Reshaping a helical minibinder against Immunity protein 19

The binder covers a surface of loops and short helical stretches on Immunity protein 19 from Bacteroidota, where exposed aromatic rings and a methionine lie among acidic side chains. Nothing here is measured in a lab: both the structures and the effect of each swap are computed.

Target, possibly one domain of the protein: MEFTKHINFYELYHWAGFSKLVPDPIWGNKKIAEMYLQKYWLPEQEYLSVWKPIQDKIFVQGKNLPDLIYHSIFDMMALKGGCLFLEEDFKQLQRTMQEVEEEYFVIIQHSQDFTEGEPMFRMKFPVNITWEELTSGNYISAVLLEMSYNNYLVFGSKGNWGKYSANDFENPVDIIGFKPELAHIFQKYFSQPKEEQEEIREWLPQEYKELIK

Starting binder, 65 residues in three helices: DTSPYKRRMRKVIARLAPTREELEEMLEAAKNNLEETKAKGDTPRLQKKKQYLEIMIEVLEDMLA

In silico complex, binder last:
């Protein structure tokens, strides 16, 4: 693990496979992408000491759909997903995080989605980040955040809510988990048409149909 | 219809305002990456990566058309 702490953004960039698509800045601005990684990459030591313990309070280790992914003390809602974020989805989450009084949030690649030897993607952002800044990483933010095929965990420091993004090319779904006392906040900002909610419920495993509000 | 994921990918790539030359280079890189991925095997993760690259190739070819 000491070895991986010294892996700079070039190694992460290479392991992510972006260099094979656009190995030189022809696709975009490599310097901007590198500065973005330097600014927002979550170092492994901070992840393991600060964020991993919080992650484990929210999410059951090693679980993906169709398994239950949140500990039983959490209520859940399901939303139509779309990779990690669209601008509107992010703004909905941002307003929620602001009301919950989070200062930072993290985006963690789900452990079952990375190949052995690849770095696990880990990013940390201030809650008040603008959409423009969040997506300012050139091809890194475009490929890693906006059009990624990975499953992701999104959460803050309080350990009382989370977002599981189950990326699927046909039926992407987000499972939002929150402690019951936060339900009114999440329901205020994450409403969807009734027909859309019913469609998503039919995609979900049977156990979820009984638990999704 | 066009899948929501393909529409999103096209929108995100277009926002970077790539030149035609850049799109052609992205396409060549995606094809090379696809061939490399095919050579690695058929695990569920590798299948998902192959599908991703096939979608990207399709989007890039449409943008170049």
């Amino acid at each position: 693990m000491e070895f991986t702490k010294h892996i700079n953004f070039y190694e992460l960039y290479h392991w992510a496979g972006f260099s094979k698509l656009v190995p030189d800045p022809i696709w975009g601005n490599k310097k901007i992408a590198e500065m973005y990684l330097q600014k927002y990459w979550l170092p492994e030591q901070e992840y393991l000491s600060v964020w991993k313990p919080i992650q484990d309070k929210i999410f059951v280790q090693g679980k993906n759909l169709p398994d239950l992914i949140y500990h039983s003390i959490f209520d859940m809602m399901a939303l139509k997903g779309g990779c990690l974020f669209l601008e509107e989805d992010f703004k909905q989450l941002q307003r929620t995080m602001q009301e919950v009084e989070e200062e930072y949030f993290v985006i963690i690649q789900h452990s079952q989605d990375f190949t052995e030897g690849e770095p696990m993607f880990r990013m940390k952002f201030p809650v008040n980040i603008t959409w423009e800044e969040l997506t300012s990483g050139n091809y890194i933010s475009a490929v890693l955040l906006e059009m990624s095929y990975n499953n992701y965990l999104v959460f803050g420091s309080k350990g009382n809510w989370g977002k599981y993004s189950a990326n699927d090319f046909e039926n992407p779904v987000d499972i939002i988990g929150f402690k019951p006392e936060l339900a009114h906040i999440f329901q205020k900002y994450f409403s969807q048409p009734k027909e859309e909610q019913e469609e998503i419920r039919e995609w979900l495993p049977q156990e979820y149909k009984e638990l999704i509000k | 219809d066009t899948s929501p994921y393909k529409r999103r990918m096209r929108k995100v790539i277009a926002r970077l305002a790539p030149t035609r030359e850049e799109l052609e280079e992205m396409l060549e890189a995606a094809k090379n990456n696809l061939e490399e991925t095919k050579a690695k095997g058929d695990t569920p993760r590798l299948q998902k990566k192959k599908q991703y690259l096939e979608i990207m190739i399709e989007v890039l070819e449409d943008m170049l058309a």

Each trial alters the template, meaning the best design so far. Swaps are always in the binder and come in groups, so any explanation involving one position is an inference.

Trial 1 makes p.Arg8Leu + p.Ile13Glu + p.Met26Ile + p.Lys48Ile, and computed binding goes down sharply, leaving no reliable pose. In the template, Arg8 hydrogen-bonds to the target backbone at Gly82, and Lys48 does so at target Tyr149 and Asn167. Aliphatic side chains cannot make such bonds, and binder Glu13 would also put a charge against target Met147.

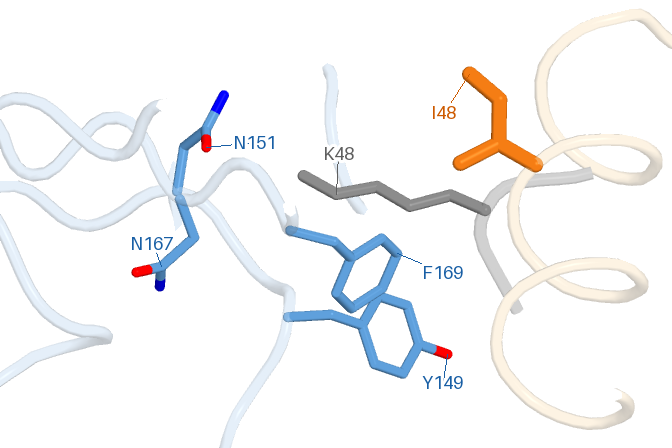
The p.Lys48Ile swap overlaid on the template's pose, with the old side chain gray, the new one orange, and target Tyr149, Asn167 and Phe169 blue. Only one of the repeated predictions is pictured each time, with dashes for its possible hydrogen bonds; the text goes by what most predictions agree on, which may be fewer bonds.

Trial 2, p.Tyr5Phe + p.Asn32Asp + p.Arg45His + p.Gln51Leu, gives a better predicted binder and becomes the template. Binder Phe5 still rests on target Met147 and Phe169 without tyrosine's hydrogen bond, and Leu51 offers that Phe169 ring a greasier partner. Binder His45 keeps a bond to the target's Asp113 backbone but gives up arginine's salt bridge to Glu118. The whole pose shifts, so the gain may be shared across the interface.

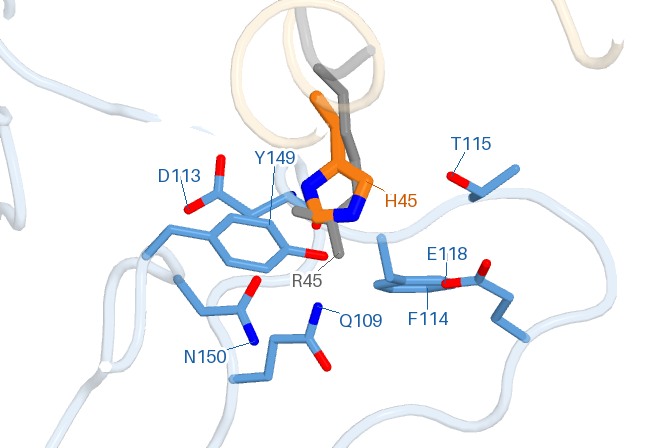
The p.Arg45His swap beside target Asp113, Glu118 and Tyr149.

With p.Arg8Tyr + p.Arg15Lys + p.Tyr52Met + p.Leu53Lys, trial 3 is far less likely to bind, by the model, which cannot place it confidently. The template's Arg8 grips target Gly82, its Arg15 pairs with target Glu146, and its Tyr52 lies against target Tyr149 and Phe169. Losing both arginines and the ring while adding a charge near target Leu21 probably disturbs several anchors.

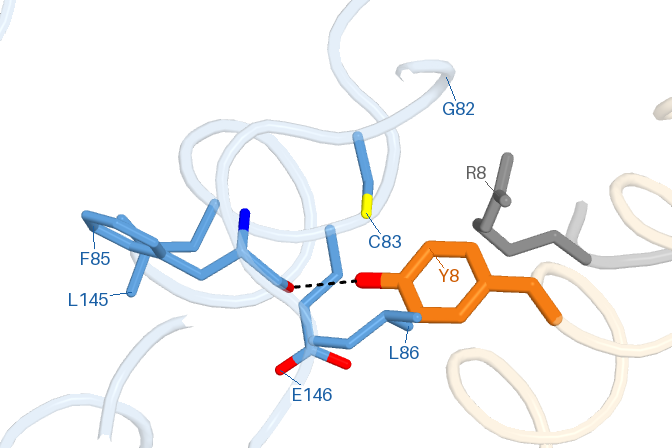
The p.Arg8Tyr swap near target Gly82, Cys83 and Glu146.

In trial 4, p.Ser3Arg + p.Leu51Arg + p.Met56Lys + p.Asp62Asn is predicted to diminish binding. On the binder's third helix, Arg51 gains a salt bridge to target Glu170, while Lys56 leaves target Leu21 and only grazes Ala16 and Gly17. Binder positions 3 and 62 make no lasting contact. These mixed changes do not clearly explain the loss.

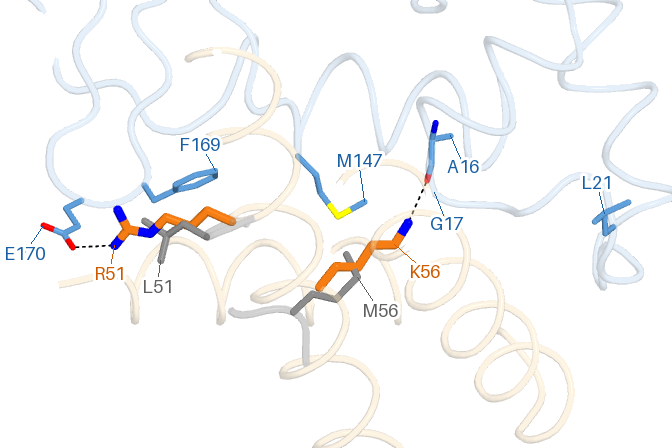
The p.Met56Lys + p.Leu51Arg swaps with target Gly17, Leu21, Phe169 and Glu170.

Trial 5 brings p.Thr2Val + p.Val12His + p.Met26Leu + p.Leu53Ile and is a much poorer predicted binder, with no trustworthy pose. The template's Val12 sits against target Glu146 and Met147, where a larger, polar histidine may not fit. The other swaps are milder, but each also alters a contact residue.

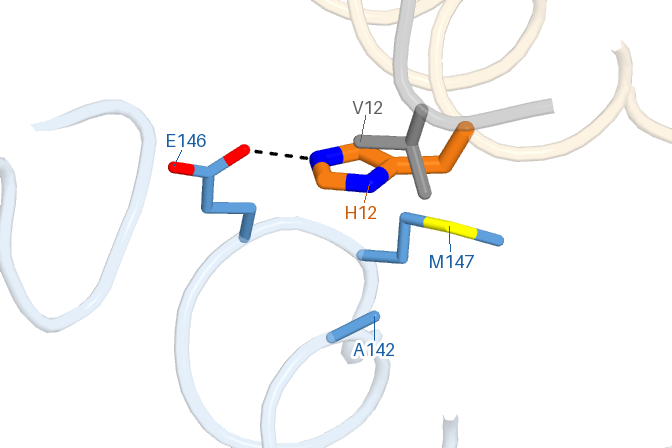
The p.Val12His swap facing target Ala142, Glu146 and Met147.

After p.Leu16Phe + p.Glu25Leu + p.Tyr52Phe in trial 6, computed binding goes down. Binder Phe16 reaches further, to target Asn138 and Ala142, but Leu25 only brushes target Ile26. Binder Phe52 loses both the hydrogen bond to the target's Met147 backbone and the contact with Phe169, suggesting that the tyrosine hydroxyl helps seat the ring.

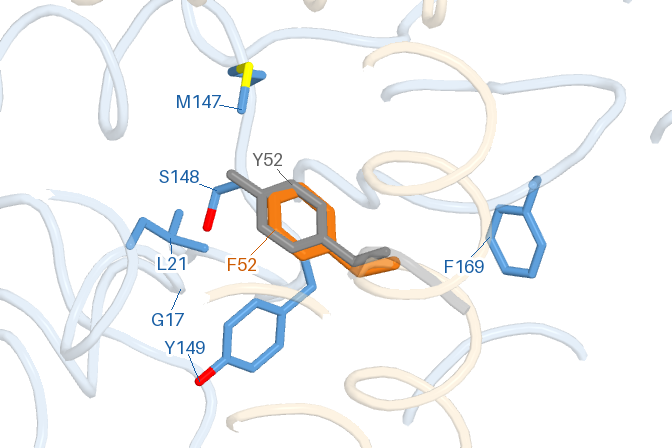
The p.Tyr52Phe swap among target Met147, Tyr149 and Phe169.

Trial 7, p.Thr2Ile + p.Arg8Gln + p.Asn33Asp + p.Ile55Pro, is less likely to bind, by the model. Binder Gln8 bonds to the target backbone at Phe85 and Glu146 instead of Gly82. Binder positions 2 and 55 both let go of target Phe169, and proline may also distort the third helix.

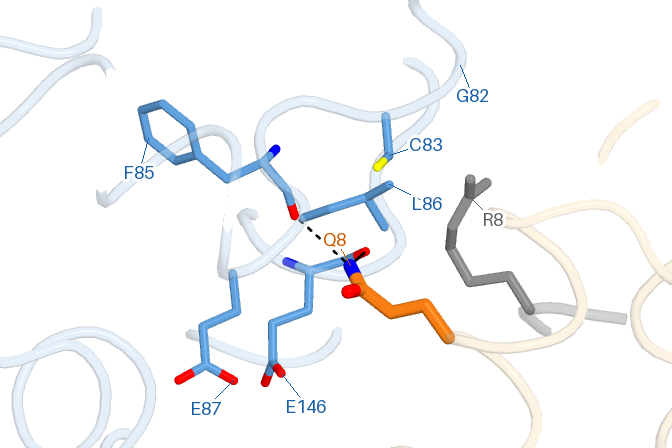
The p.Arg8Gln swap with target Gly82, Phe85, Leu86 and Glu146.

For trial 8, p.Arg15Ile + p.Ala29Ser + p.His45Leu + p.Met56Leu is predicted to diminish binding greatly, and no dependable pose emerges. Binder Ile15 cannot form the salt bridge to target Glu146, and Leu45 lacks the polar side chain that suits the target's Asp113 loop. Either loss could contribute.

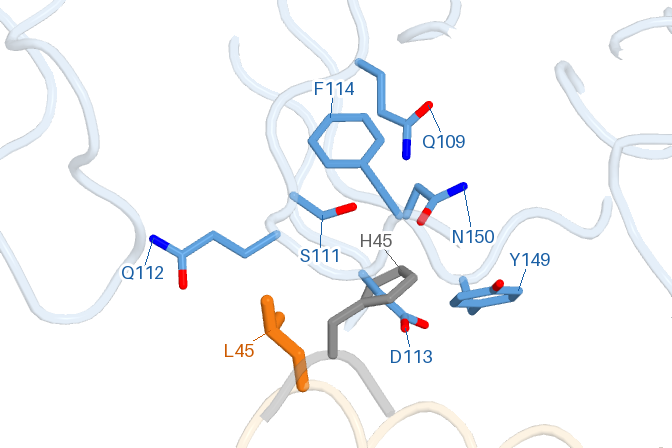
The p.His45Leu swap near target Asp113, Tyr149 and Asn150.

Trial 9 combines p.Leu16Phe + p.Asn33Val + p.Tyr52Leu and is a poorer predicted binder. Binder Leu52 still touches target Tyr149 and Phe169 but loses the bond to Met147, so hydrophobic contact alone may be insufficient. Binder positions 16 and 26 also come off target Trp27, another plausible cost.

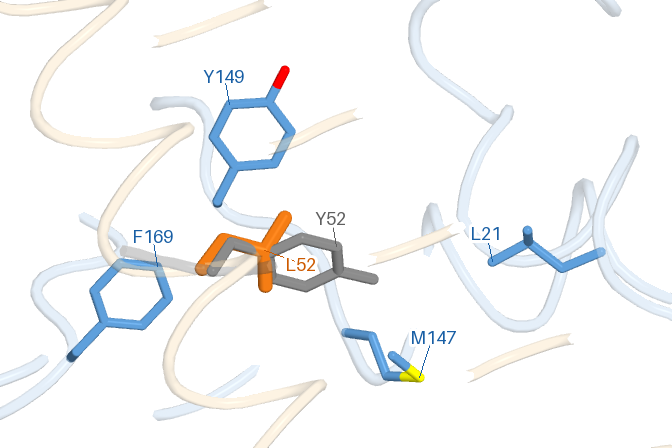
The p.Tyr52Leu swap beside target Met147, Tyr149 and Phe169.

With p.Met9Phe + p.Arg15His + p.Ala30Leu in trial 10, computed binding goes down steeply and the binder's placement becomes uncertain. Histidine is short and mostly neutral, probably a weak substitute for arginine opposite target Glu146. The bulkier binder residues at 9 and 30 might also crowd target Met147 and Leu21.

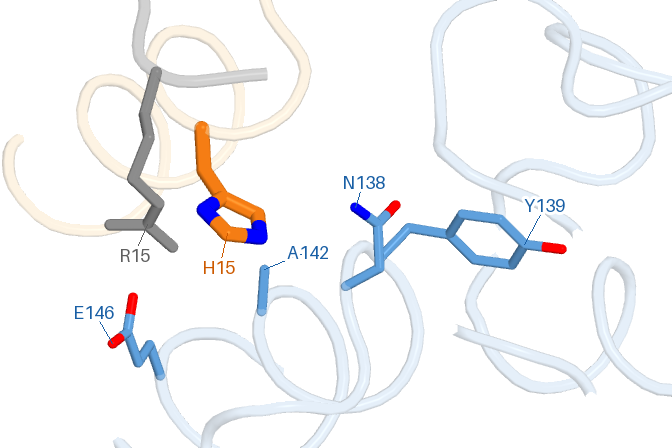
The p.Arg15His swap near target Ala142 and Glu146.

Trial 11, p.Pro44Ala + p.Leu51Arg + p.Met56Lys, is predicted to boost binding, and all three swaps enter the template. Binder Ala44 makes a backbone hydrogen bond to target Asp113, plausibly through the amide hydrogen that proline lacks. Binder Arg51 stays on target Phe169, while Lys56 and Asn33 bond to the target backbone at Gly17 and His14, respectively. The same swaps at 51 and 56 appear in the unsuccessful trial 4, so the difference seems to lie in adding Ala44, leaving positions 3 and 62 alone, or both.

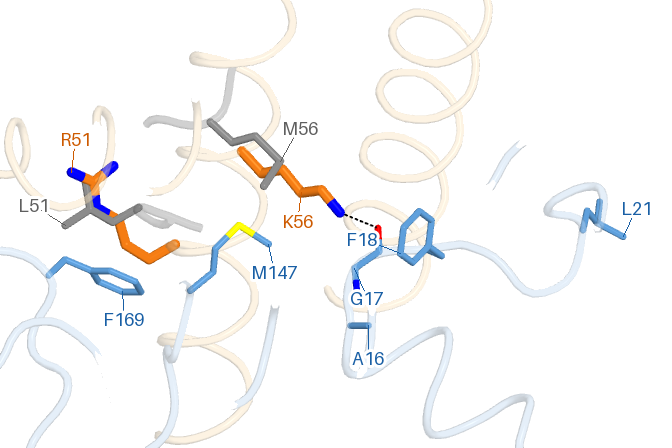
The p.Met56Lys + p.Leu51Arg swaps with target Gly17, Phe18 and Phe169.

Trial 12 makes p.Phe5Leu + p.Lys49Tyr + p.Tyr52Trp + p.Ile55Leu, a far poorer predicted binder without a settled pose. The template's Lys49 now bonds to target His14 and forms a salt bridge with Glu118, which tyrosine cannot reproduce. The template's Tyr52 now bonds to the target's Ala16 backbone, and tryptophan may fit badly there. Three of the swaps also alter the packing around target Phe169.

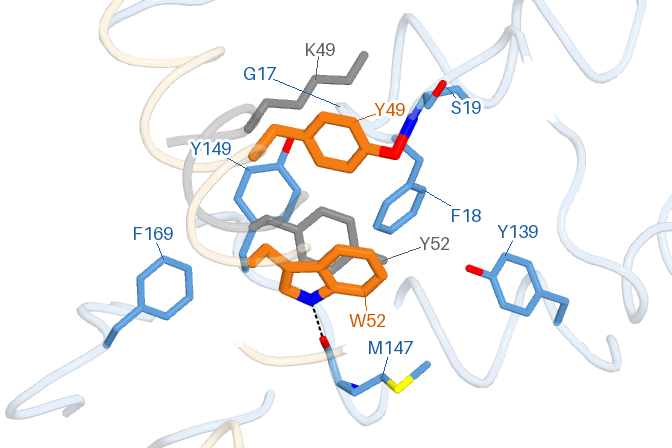
The p.Tyr52Trp + p.Lys49Tyr swaps near target Gly17, Tyr149 and Phe169.

In trial 13, p.Arg15Ser + p.Glu21Asp + p.Leu46Met + p.Lys49Leu leaves the design much less likely to bind, by the model, with no convincing pose. The likeliest cause is the removal of the positive partners of target Glu146 and Glu118, although binder Leu46 also contacts target Thr115 and Glu118.

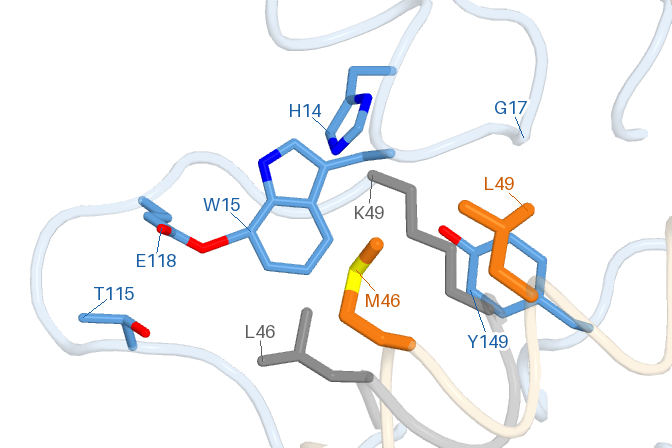
The p.Lys49Leu + p.Leu46Met swaps beside target His14, Thr115 and Glu118.

With p.Asp1Ser + p.Pro4Gly + p.Ala17Asn + p.Gln47Leu in trial 14, computed binding goes up, and this becomes the template. None of these positions holds the target firmly before or after, so their contacts do not explain the gain. The effect may be indirect: binder Leu16 moves from target Asn138 and Tyr139 onto Ile26 and Trp27, and binder Pro18 joins it on Ile26.

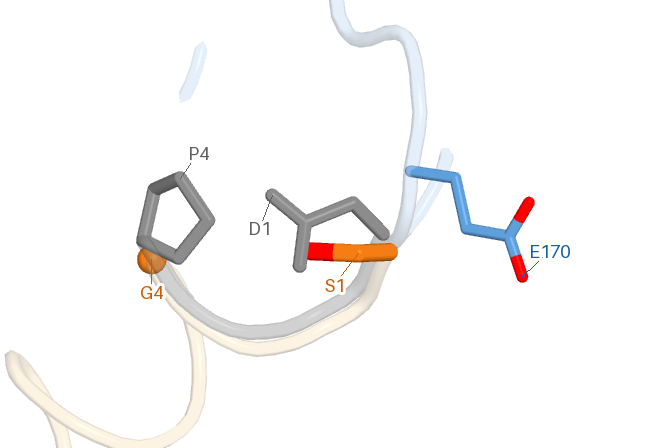
The p.Asp1Ser + p.Pro4Gly swaps with target Glu170.

Trial 15, p.Arg8Ile + p.Asp32Tyr + p.Lys49Met, is predicted to diminish binding severely and yields no reliable pose. Isoleucine cannot replace binder Arg8's bonds to the target backbone at Gly82 and Glu146, and methionine offers target Glu118 no charge. A bulky tyrosine beside target Leu21 may add to the cost.

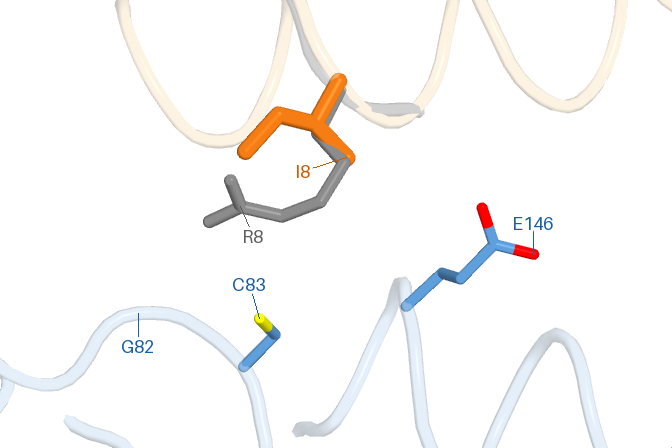
The p.Arg8Ile swap overlaid on the template's pose, with target Gly82, Cys83 and Glu146.

The best design comes from trial 14, carries the swaps of trials 2, 11 and 14, and is a far better predicted binder than the start.

Final binder: STSGFKRRMRKVIARLNPTREELEEMLEAAKDNLEETKAKGDTAHLLKKKRYLEIKIEVLEDMLA

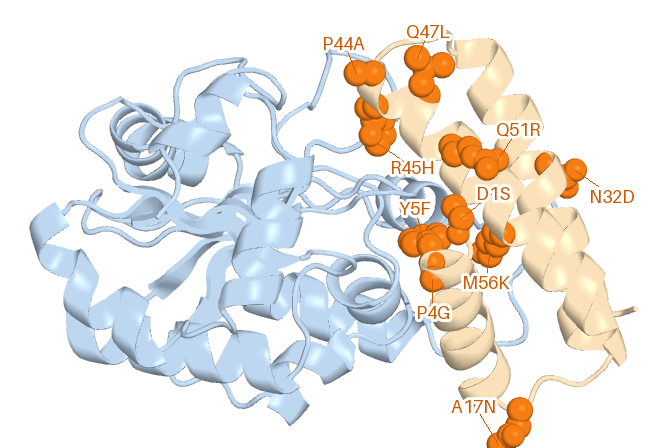
The final complex, with the target pale blue, the binder pale orange and side chains that differ from the start as orange spheres.

The predictions favor a hydrophobic center bordered by long, positive side chains. Binder Phe5, Met9, a compact Val12 and Ile55 cover target Met147 and Phe169, while binder Leu16 and Met26 cover target Ile26 and Trp27. Binder Tyr52 supplies both ring packing and a bond to the target backbone. Around them, the binder offers Arg8 to the target's Gly82 loop, Arg15 to target Glu146, and Lys49 to target His14 and Glu118. Binder Asn33, Ala44, His45, Lys48 and Lys56 add further hydrogen bonds.

The predictions disfavor replacing binder Arg8, Arg15, Lys49 or Tyr52: every variant that does so loses, though always with other swaps present. On thinner evidence, they also argue against bulk at binder positions 12 and 16 and against proline in the middle of the third helix.